Mutating a minibinder against a Moraxella substrate-binding protein

Our target is a transporter substrate-binding domain-containing protein from Moraxella.

Here is its sequence: MKRLALTALLAGILAGCATHAPTQAPTLTYDVVSDLDYMPYIYKDENGNIVGLEVDILTTIAKNQGFDVRFVPSTWETLFDDMTKHNAKLALNGMAVVDVDDKLATPSDSYMQSLDCMATTNPAYLNNWQGRSMAVVFEGEITNNLQEAGIKPSQFVEAPTQQTALKMVGDNQANLAMGDCTALRYYIKHEPMLQNYRFVVQELPNSDDPKNSRLVFGIAKNPALIQQINDGLATLKQTGELNKIKQKWRQ

And here is the starting minibinder: MVFKSKRMLKRLIFLLENAVASGAKIKREPLARMMNEEFSYFDENTEFMKYQIERFEKILEKLS

Predicted structure:
């Protein structure tokens, strides 16, 4: 009787002897090259954190597929060479299809389209933009060459950054600024130095060429990796997560 | 002059396309010289460079 009750207790209560410590296999880490200098796509915030629209897309794919991401600082000029040097899986730099070096990488499926825009504080300039002054992000020798060709200085005002080009328009130093639509809209909404102006933004006609406007990642030339990343993008499109990310960065 | 960004090159070419389309009188030689100087640093066999060179050559064809 005592031993029978003890046996029944041990058989049933031995579930209490089943301690369950979680075990965790190491996750793979994918190296990703970027110049980390293209707000809002991928950039360093004020605290040095790597953030942006492309970061949210890639880290959501990584979470869904169970890999980690490590960003490797690069430059635009060396991006794809650094991808090879560091054996990186991806390049993220706010790139259109045409920007991907097809010798060293394969463009992903497109995650969005971004056209070119003009921005101004006087909407009348959008109806008759030829002959208006434009703040441009060009180096000084390019501006001199344009003037030598007969393009008047009053048509082009050099700016060191896109944000400065927008500020020049706000300060009436130029009539218009031109740039990537996504970036221009983001800067107008979020840059502290631009908050005292009221811009209007218009998409440029004929800026929707797919090679120039479809935004992509650069993927290392590995067929399994290419399929993996494109499947990740397709999943985000199907679930609506991609649209939520894009809406977040429009705000 | 060397472009530090391919995005700036795309925008330059767009502005030139529109200046020509507006009927502005533009000298060909300074633009041809700029093309030779600025595009010599890029790998011309990339999809980016092939596309931009093609656009720039179309601009030059339209100039008197």
């Amino acid at each position: 009787m005592k031993r029978l009750a003890l046996t029944a207790l041990l058989a049933g209560i031995l579930a209490g002897c089943a301690t369950h410590a979680p075990t965790q296999a190491p996750t793979l880490t994918y190296d990703v090259v970027s110049d980390l200098d293209y707000m809002p796509y991928i950039y360093k915030d004020e605290n040095g954190n790597i953030v942006g629209l492309e970061v949210d897309i890639l880290t959501t794919i990584a979470k869904n597929q169970g890999f980690d991401v490590r960003f490797v600082p690069s430059t635009w000029e060396t991006l794809f060479d650094d991808m090879t040097k560091h054996n990186a899986k991806l390049a993220l730099n706010g790139m259109a299809v045409v920007d991907v070096d097809d010798k060293l990488a394969t463009p992903s499926d497109s995650y969005m389209q971004s056209l070119d825009c003009m921005a101004t504080t006087n909407p009348a300039y959008l109806n008759n933009w030829q002959g208006r002054s434009m703040a441009v992000v060009f180096e000084g020798e390019i501006t001199n060459n344009l003037q030598e060709a007969g393009i008047k200085p009053s048509q082009f005002v050099e700016a060191p950054t896109q944000q400065t080009a927008l500020k020049m328009v706000g300060d009436n130093q130029a009539n218009l600024a031109m740039g990537d639509c996504t970036a221009l809209r983001y800067y107008i909404k979020h840059e502290p130095m631009l908050q005292n102006y009221r811009f209007v933004v218009q998409e440029l006609p004929n800026s929707d060429d797919p090679k120039n406007s479809r935004l992509v990642f650069g993927i290392a030339k590995n067929p399994a990796l290419i399929q993996q990343i494109n499947d990740g993008l397709a999943t985000l499109k199907q679930t609506g997560e991609l649209n939520k990310i894009k809406q977040k960065w429009r705000q | 002059m060397v472009f530090k960004s391919k995005r700036m090159l795309k925008r330059l070419i767009f502005l030139l396309e529109n200046a020509v389309a507006s009927g502005a009188k533009i000298k060909r030689e300074p633009l041809a010289r700029m093309m030779n100087e600025e595009f010599s640093y890029f790998d011309e066999n990339t999809e980016f460079m092939k596309y931009q060179i093609e656009r720039f050559e179309k601009i030059l064809e339209k100039l008197s």

Every structure and every effect on binding that we discuss comes from calculation, with no experiment behind it.

We begin with two binder mutations, L to R at position 16 and E to K at position 47, and predicted affinity is lower. In helix 1, L16 only grazes target L146 and I151, while E47, in helix 3, sits near the like charge of target D102. A lysine might relieve that repulsion, but the mutant cannot be placed reliably on the target, and we cannot tell which mutation is responsible.

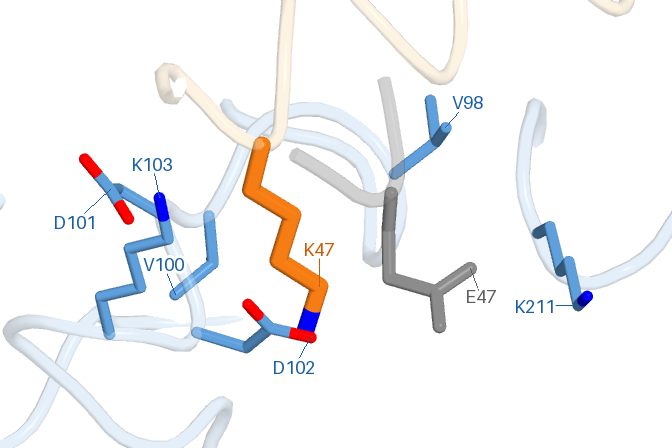
E to K at position 47 is overlaid on the earlier pose, with the old side chain gray, the new one orange, and target residues including D102 and K103 blue. Each close-up shows one of several predicted models, with close polar atoms joined by dashes; only those that persist from model to model count as bonds in the text.

Back on the starting design, L to Y at position 31 is predicted to be damaging. This helix 2 leucine rests against target A149, and with tyrosine no convincing complex emerges. Perhaps the larger, more polar ring does not fit there.

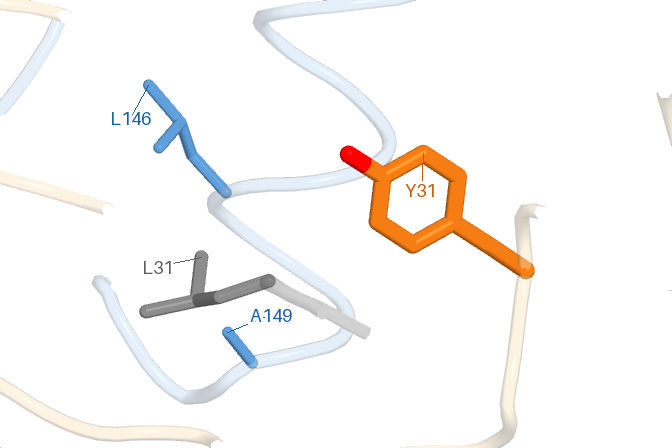
L to Y at position 31 is overlaid on the earlier pose beside target L146 and A149.

Further along helix 2, R to S at position 33 lowers predicted affinity. The arginine forms a salt bridge with target E148, whereas the mutant's placement is uncertain. Serine is short and uncharged, so losing that bridge is a plausible cause.

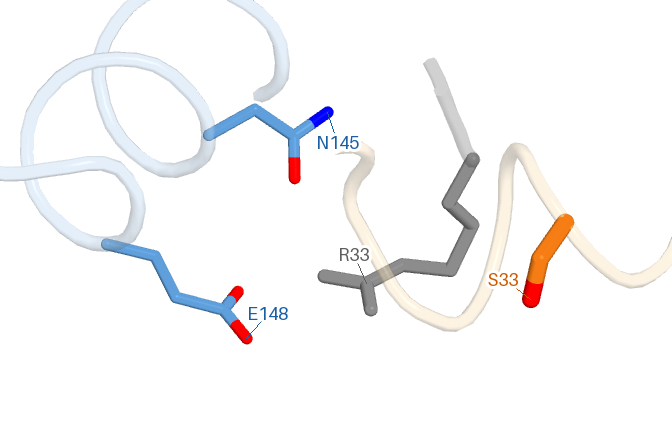
R to S at position 33 is overlaid on the earlier pose near target N145 and E148.

With L to K at position 12, predicted affinity is lower. The leucine, in helix 1, lies against target I142 and L146, and the lysine mutant has no dependable binding geometry. That hydrophobic patch probably offers a charge little compensation for leaving water.

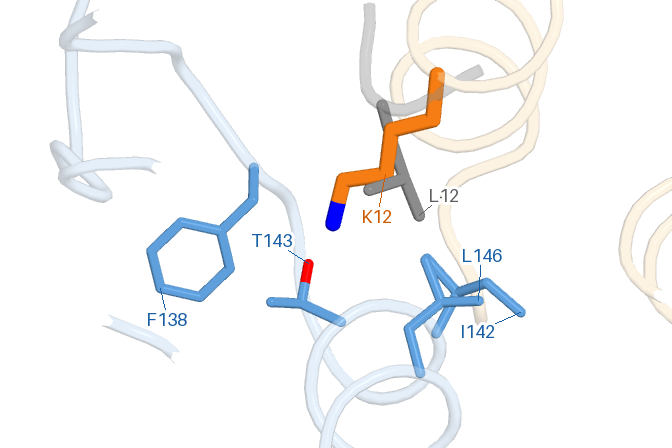
L to K at position 12 appears with target F138, I142 and L146.

K to E at position 10 is predicted to be strongly advantageous. This helix 1 residue trades a salt bridge with target D99 for a hydrogen bond to target N212. Meanwhile, binder K6 gains a backbone hydrogen bond to D99, binder F3 gains one to target W76, and binder S5 settles against that tryptophan. Removing the lysine may free D99 and let the binder's N-terminal segment seat itself better. This mutant becomes the running best.

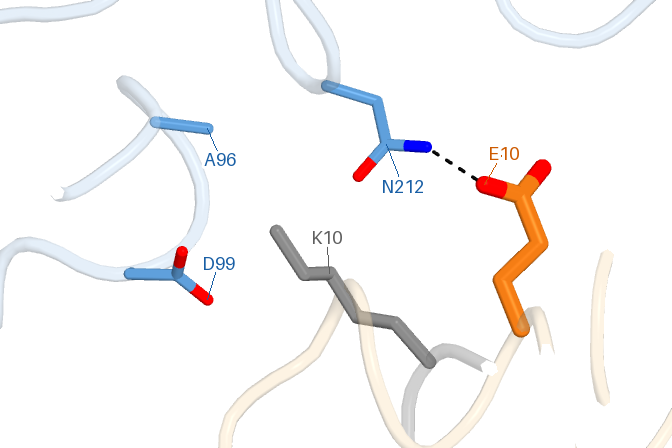
K to E at position 10 is shown among target A96, D99 and N212.

On that background, F to I at position 14 gives lower predicted affinity. From helix 1, the phenylalanine reaches target W129, M134, M178 and L204, while isoleucine keeps only W129. Being hydrophobic is apparently not enough here, and the breadth of the ring seems to matter.

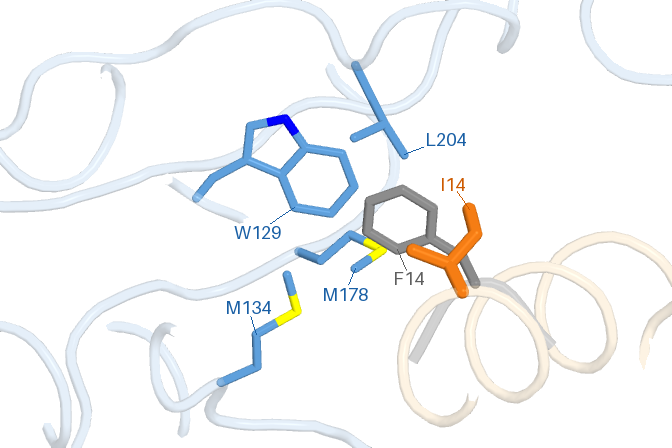
F to I at position 14 appears with target W129, M134, M178 and L204.

Now take R to K at position 7, where predicted affinity is much lower. In the running best, this helix 1 arginine touches target A96, forms salt bridges with target D116 and D180, and hydrogen bonds to the target backbone at S114 and N212. Lysine keeps the charge, yet yields no trustworthy pose. The likely difference is arginine's flat guanidinium group, which donates hydrogen bonds in several directions across a wider span.

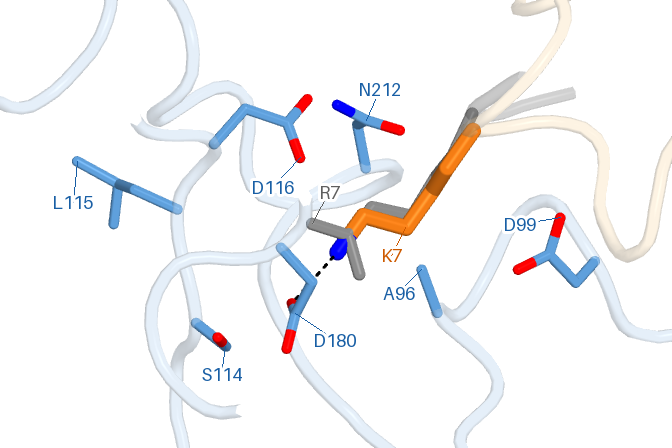
R to K at position 7 is drawn with target S114, D116, D180 and N212.

Together, F to Y at position 3 and T to S at position 46 raise predicted affinity. Both lie in binder loops, and position 46 makes no lasting target contact before or after. F3 leans on target E139, whereas Y3 lies against target E77, F80, D81 and D101. It keeps the backbone hydrogen bond to target W76, adds a main-chain one with E77, and hydrogen bonds to D81 and D101. Tyrosine looks the likelier contributor, though this pair cannot establish that. We carry both mutations forward.

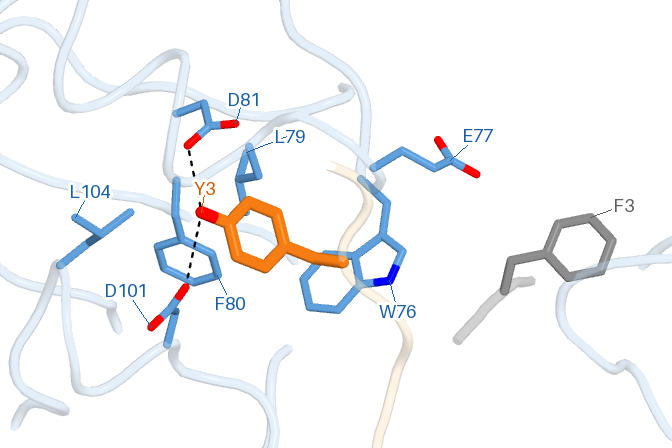
F to Y at position 3 is shown near target W76, E77, F80, D81 and D101, with the old binder overlaid on the new pose.

R to G at position 11 is predicted to be damaging. The arginine extends from helix 1 across target D116, M178 and G179, forming a salt bridge with D116. Glycine scarcely reaches target M134, F138 and M178, and binder S5 and R7 lose hydrogen bonds. Extra packing by binder F14 and L15 apparently cannot make up the difference.

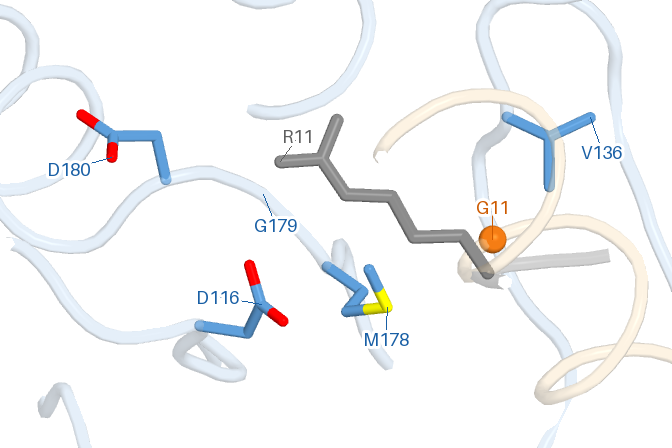
R to G at position 11 appears beside target D116, M178 and G179.

Combining R to E at position 11 with F to L at position 48 lowers predicted affinity. E11 gives up the bridge to target D116, instead touching target V136, F138 and M178 and hydrogen bonding to the backbone of V137. In helix 3, L48 keeps target V98 but exchanges N212 for V100 and D102. The binder shifts, and its Y3 loses some contacts. Repulsion from D116 could drive this, but either mutation may contribute.

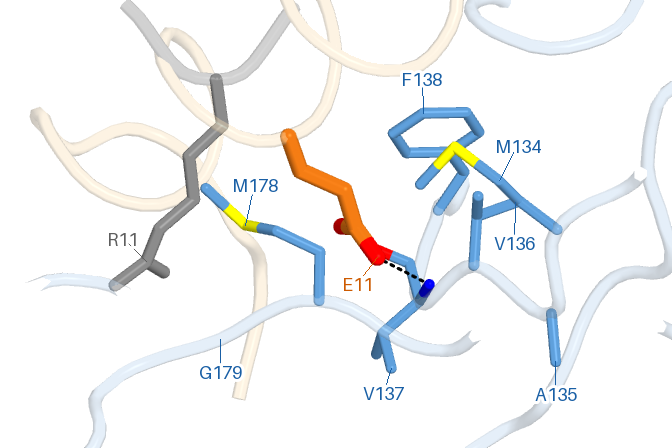
R to E at position 11 is shown with target V136, V137, F138 and M178.

For S to W at position 5 with K to E at position 6, predicted affinity is far lower. In the loop before helix 1, W5 still touches target W76 but lacks the serine's hydrogen bonds to target D99 and E139. E6, opening the helix, keeps the contact with target V98 and the backbone bond to D99, but brings a negative charge beside that aspartate. Both the lost bonds and the repulsion could be costly.

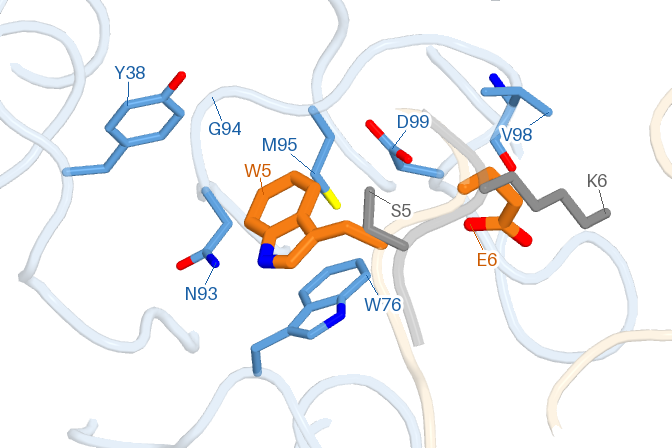
S to W at position 5 and K to E at position 6 appear with target W76, V98 and D99.

R to F at position 7, paired with K to I at position 27, is predicted to be damaging. F7 lies against target D116, M178, G179 and D180, without the arginine's salt bridges and hydrogen bonds. Loop position 27 keeps its packing and main-chain hydrogen bond with target A149. Suspicion therefore falls on position 7, consistent with the lysine mutant, although the pair does not isolate it.

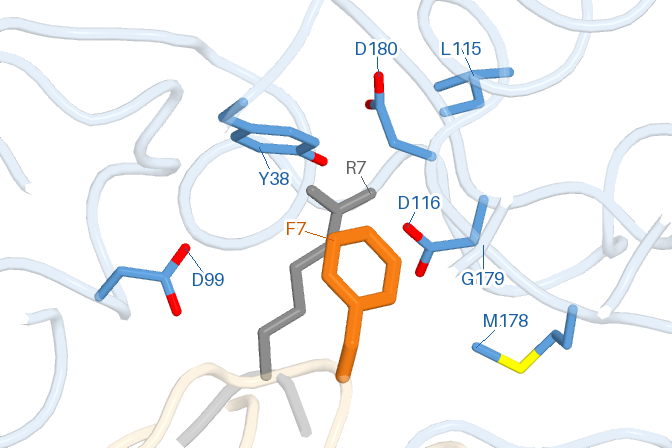
R to F at position 7 is drawn among target D116, M178, G179 and D180.

In helix 2, L to F at position 31 and R to L at position 33 sharply lower predicted affinity. The original residues supply packing against target A149 and the bridge to target E148, and the mutant has no reliable placement. As the earlier single mutations suggest, both a ring at 31 and a missing charge at 33 may hurt.

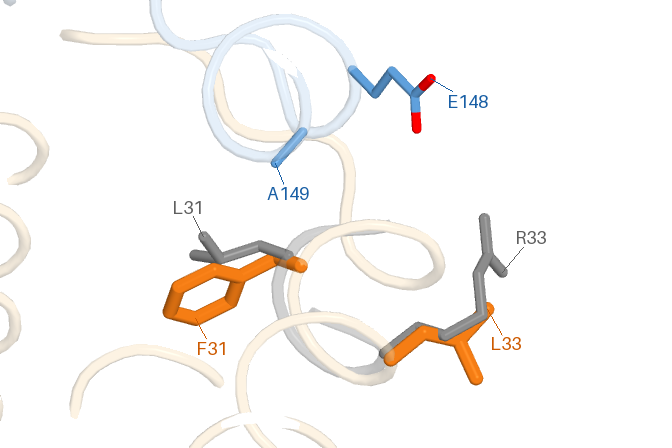
L to F at position 31 and R to L at position 33 are shown by target E148 and A149.

I to T at position 26 is predicted to be severely damaging. This loop isoleucine covers target A149 and I151. Threonine keeps I151 and hydrogen bonds to the backbone of A149, while the distant binder residues S5 and R7 lose contacts. The new hydrogen bond seems a poor exchange for hydrophobic bulk, which may help position the whole binder.

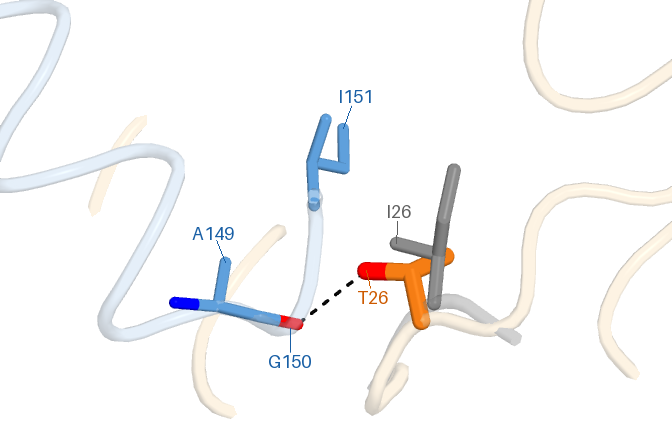
I to T at position 26 appears with target A149, G150 and I151.

With L to Y at position 12, predicted affinity is much lower. Both side chains touch target F138 and I142. Elsewhere, binder L15 and S22 gain contacts, while binder S5 and M8 lose theirs with target E139. These mixed changes do not explain so large a drop.

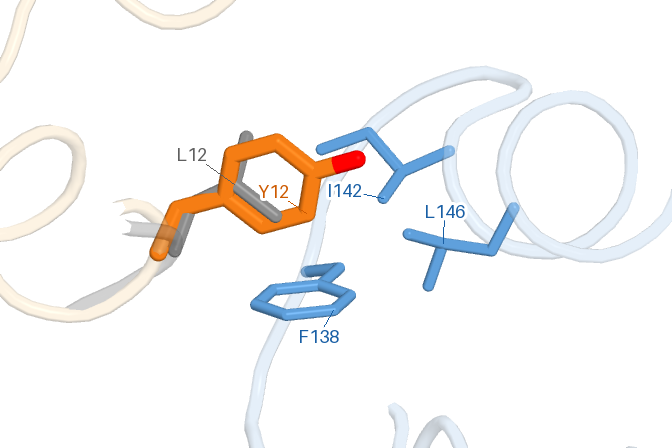
L to Y at position 12 is drawn beside target F138, I142 and L146.

The reversion Y to F at position 3 is predicted to be strongly damaging. Phenylalanine rests against target W76, E77, F80 and D101, but the tyrosine's hydrogen bonds disappear, including those of its backbone. Because binder S46 stays in place, this mutant isolates the value of Y3. Its hydroxyl presumably helps orient the loop against this acidic patch.

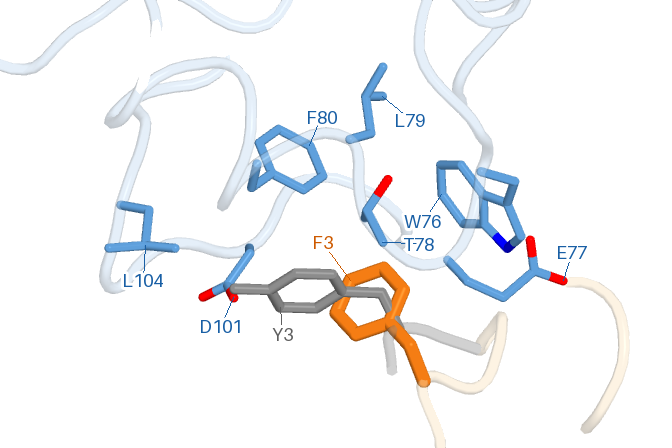
Y to F at position 3 is shown with target W76, E77, F80 and D101.

M to F at position 34 gives higher predicted affinity. In helix 2, methionine touches target N145 and L146, while phenylalanine touches I142 and N145. Binder L12 moves from target I142 to F156, binder L15 gains target V136, and binder M1 adds a backbone hydrogen bond to target D81. The rigid ring may improve how neighboring hydrophobic residues share the surface. This mutation joins the running best.

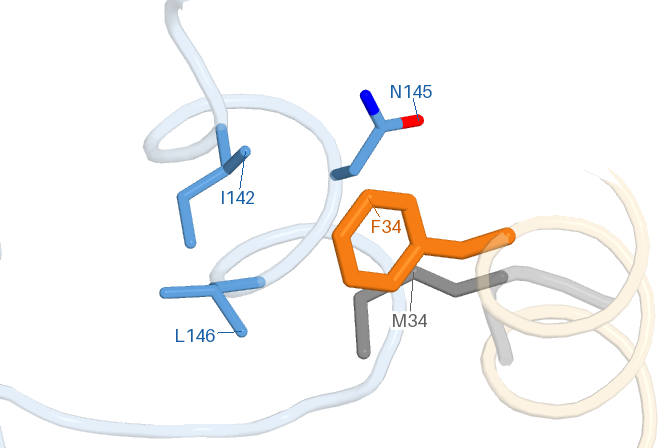
M to F at position 34 appears beside target I142, N145 and L146.

That gives us the best design overall, carrying Y3, E10, F34 and S46, with predicted affinity far higher than at the start.

Its sequence is: MVYKSKRMLERLIFLLENAVASGAKIKREPLARFMNEEFSYFDENSEFMKYQIERFEKILEKLS

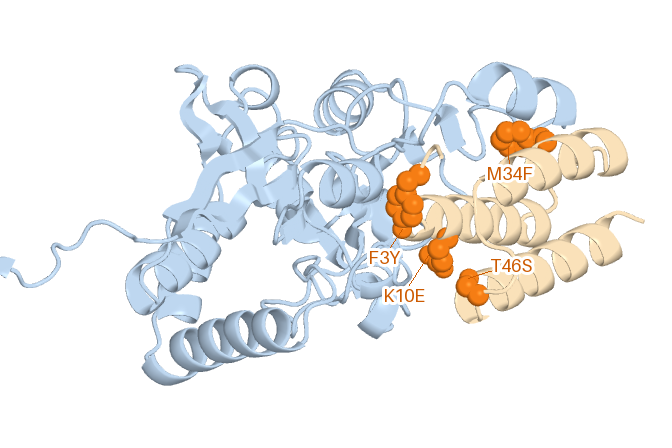
The whole final complex shows the target in pale blue and the binder in pale orange, with side chains that differ from the start as orange spheres.

So what does this target want from a binder? The predictions favor arginine at position 7, engaging target D116, D180 and the nearby backbone, and arginine at 11, also paired with D116. They favor tyrosine at 3, against target E77, F80 and D101, although its side-chain hydrogen bonds do not persist in the final model. At 10 they prefer glutamate to lysine, even though it ends up near target D116, so the benefit may be indirect. Serine at 5 and lysine at 6, tested only together, are favored beside target D99.

On the hydrophobic surface, the predictions favor leucine at binder position 12 against target F138 and F156, phenylalanine at 14 against W129, M178 and L204, and phenylalanine at 34 against I142. Around target E148, A149 and I151, they favor isoleucine at 26, leucine at 31 and arginine at 33. They argue against lysine or tyrosine at 12, isoleucine at 14, threonine at 26 and an aromatic ring at 31, and against replacing the arginines at 7, 11 and 33, even with a substitution as conservative as lysine at 7.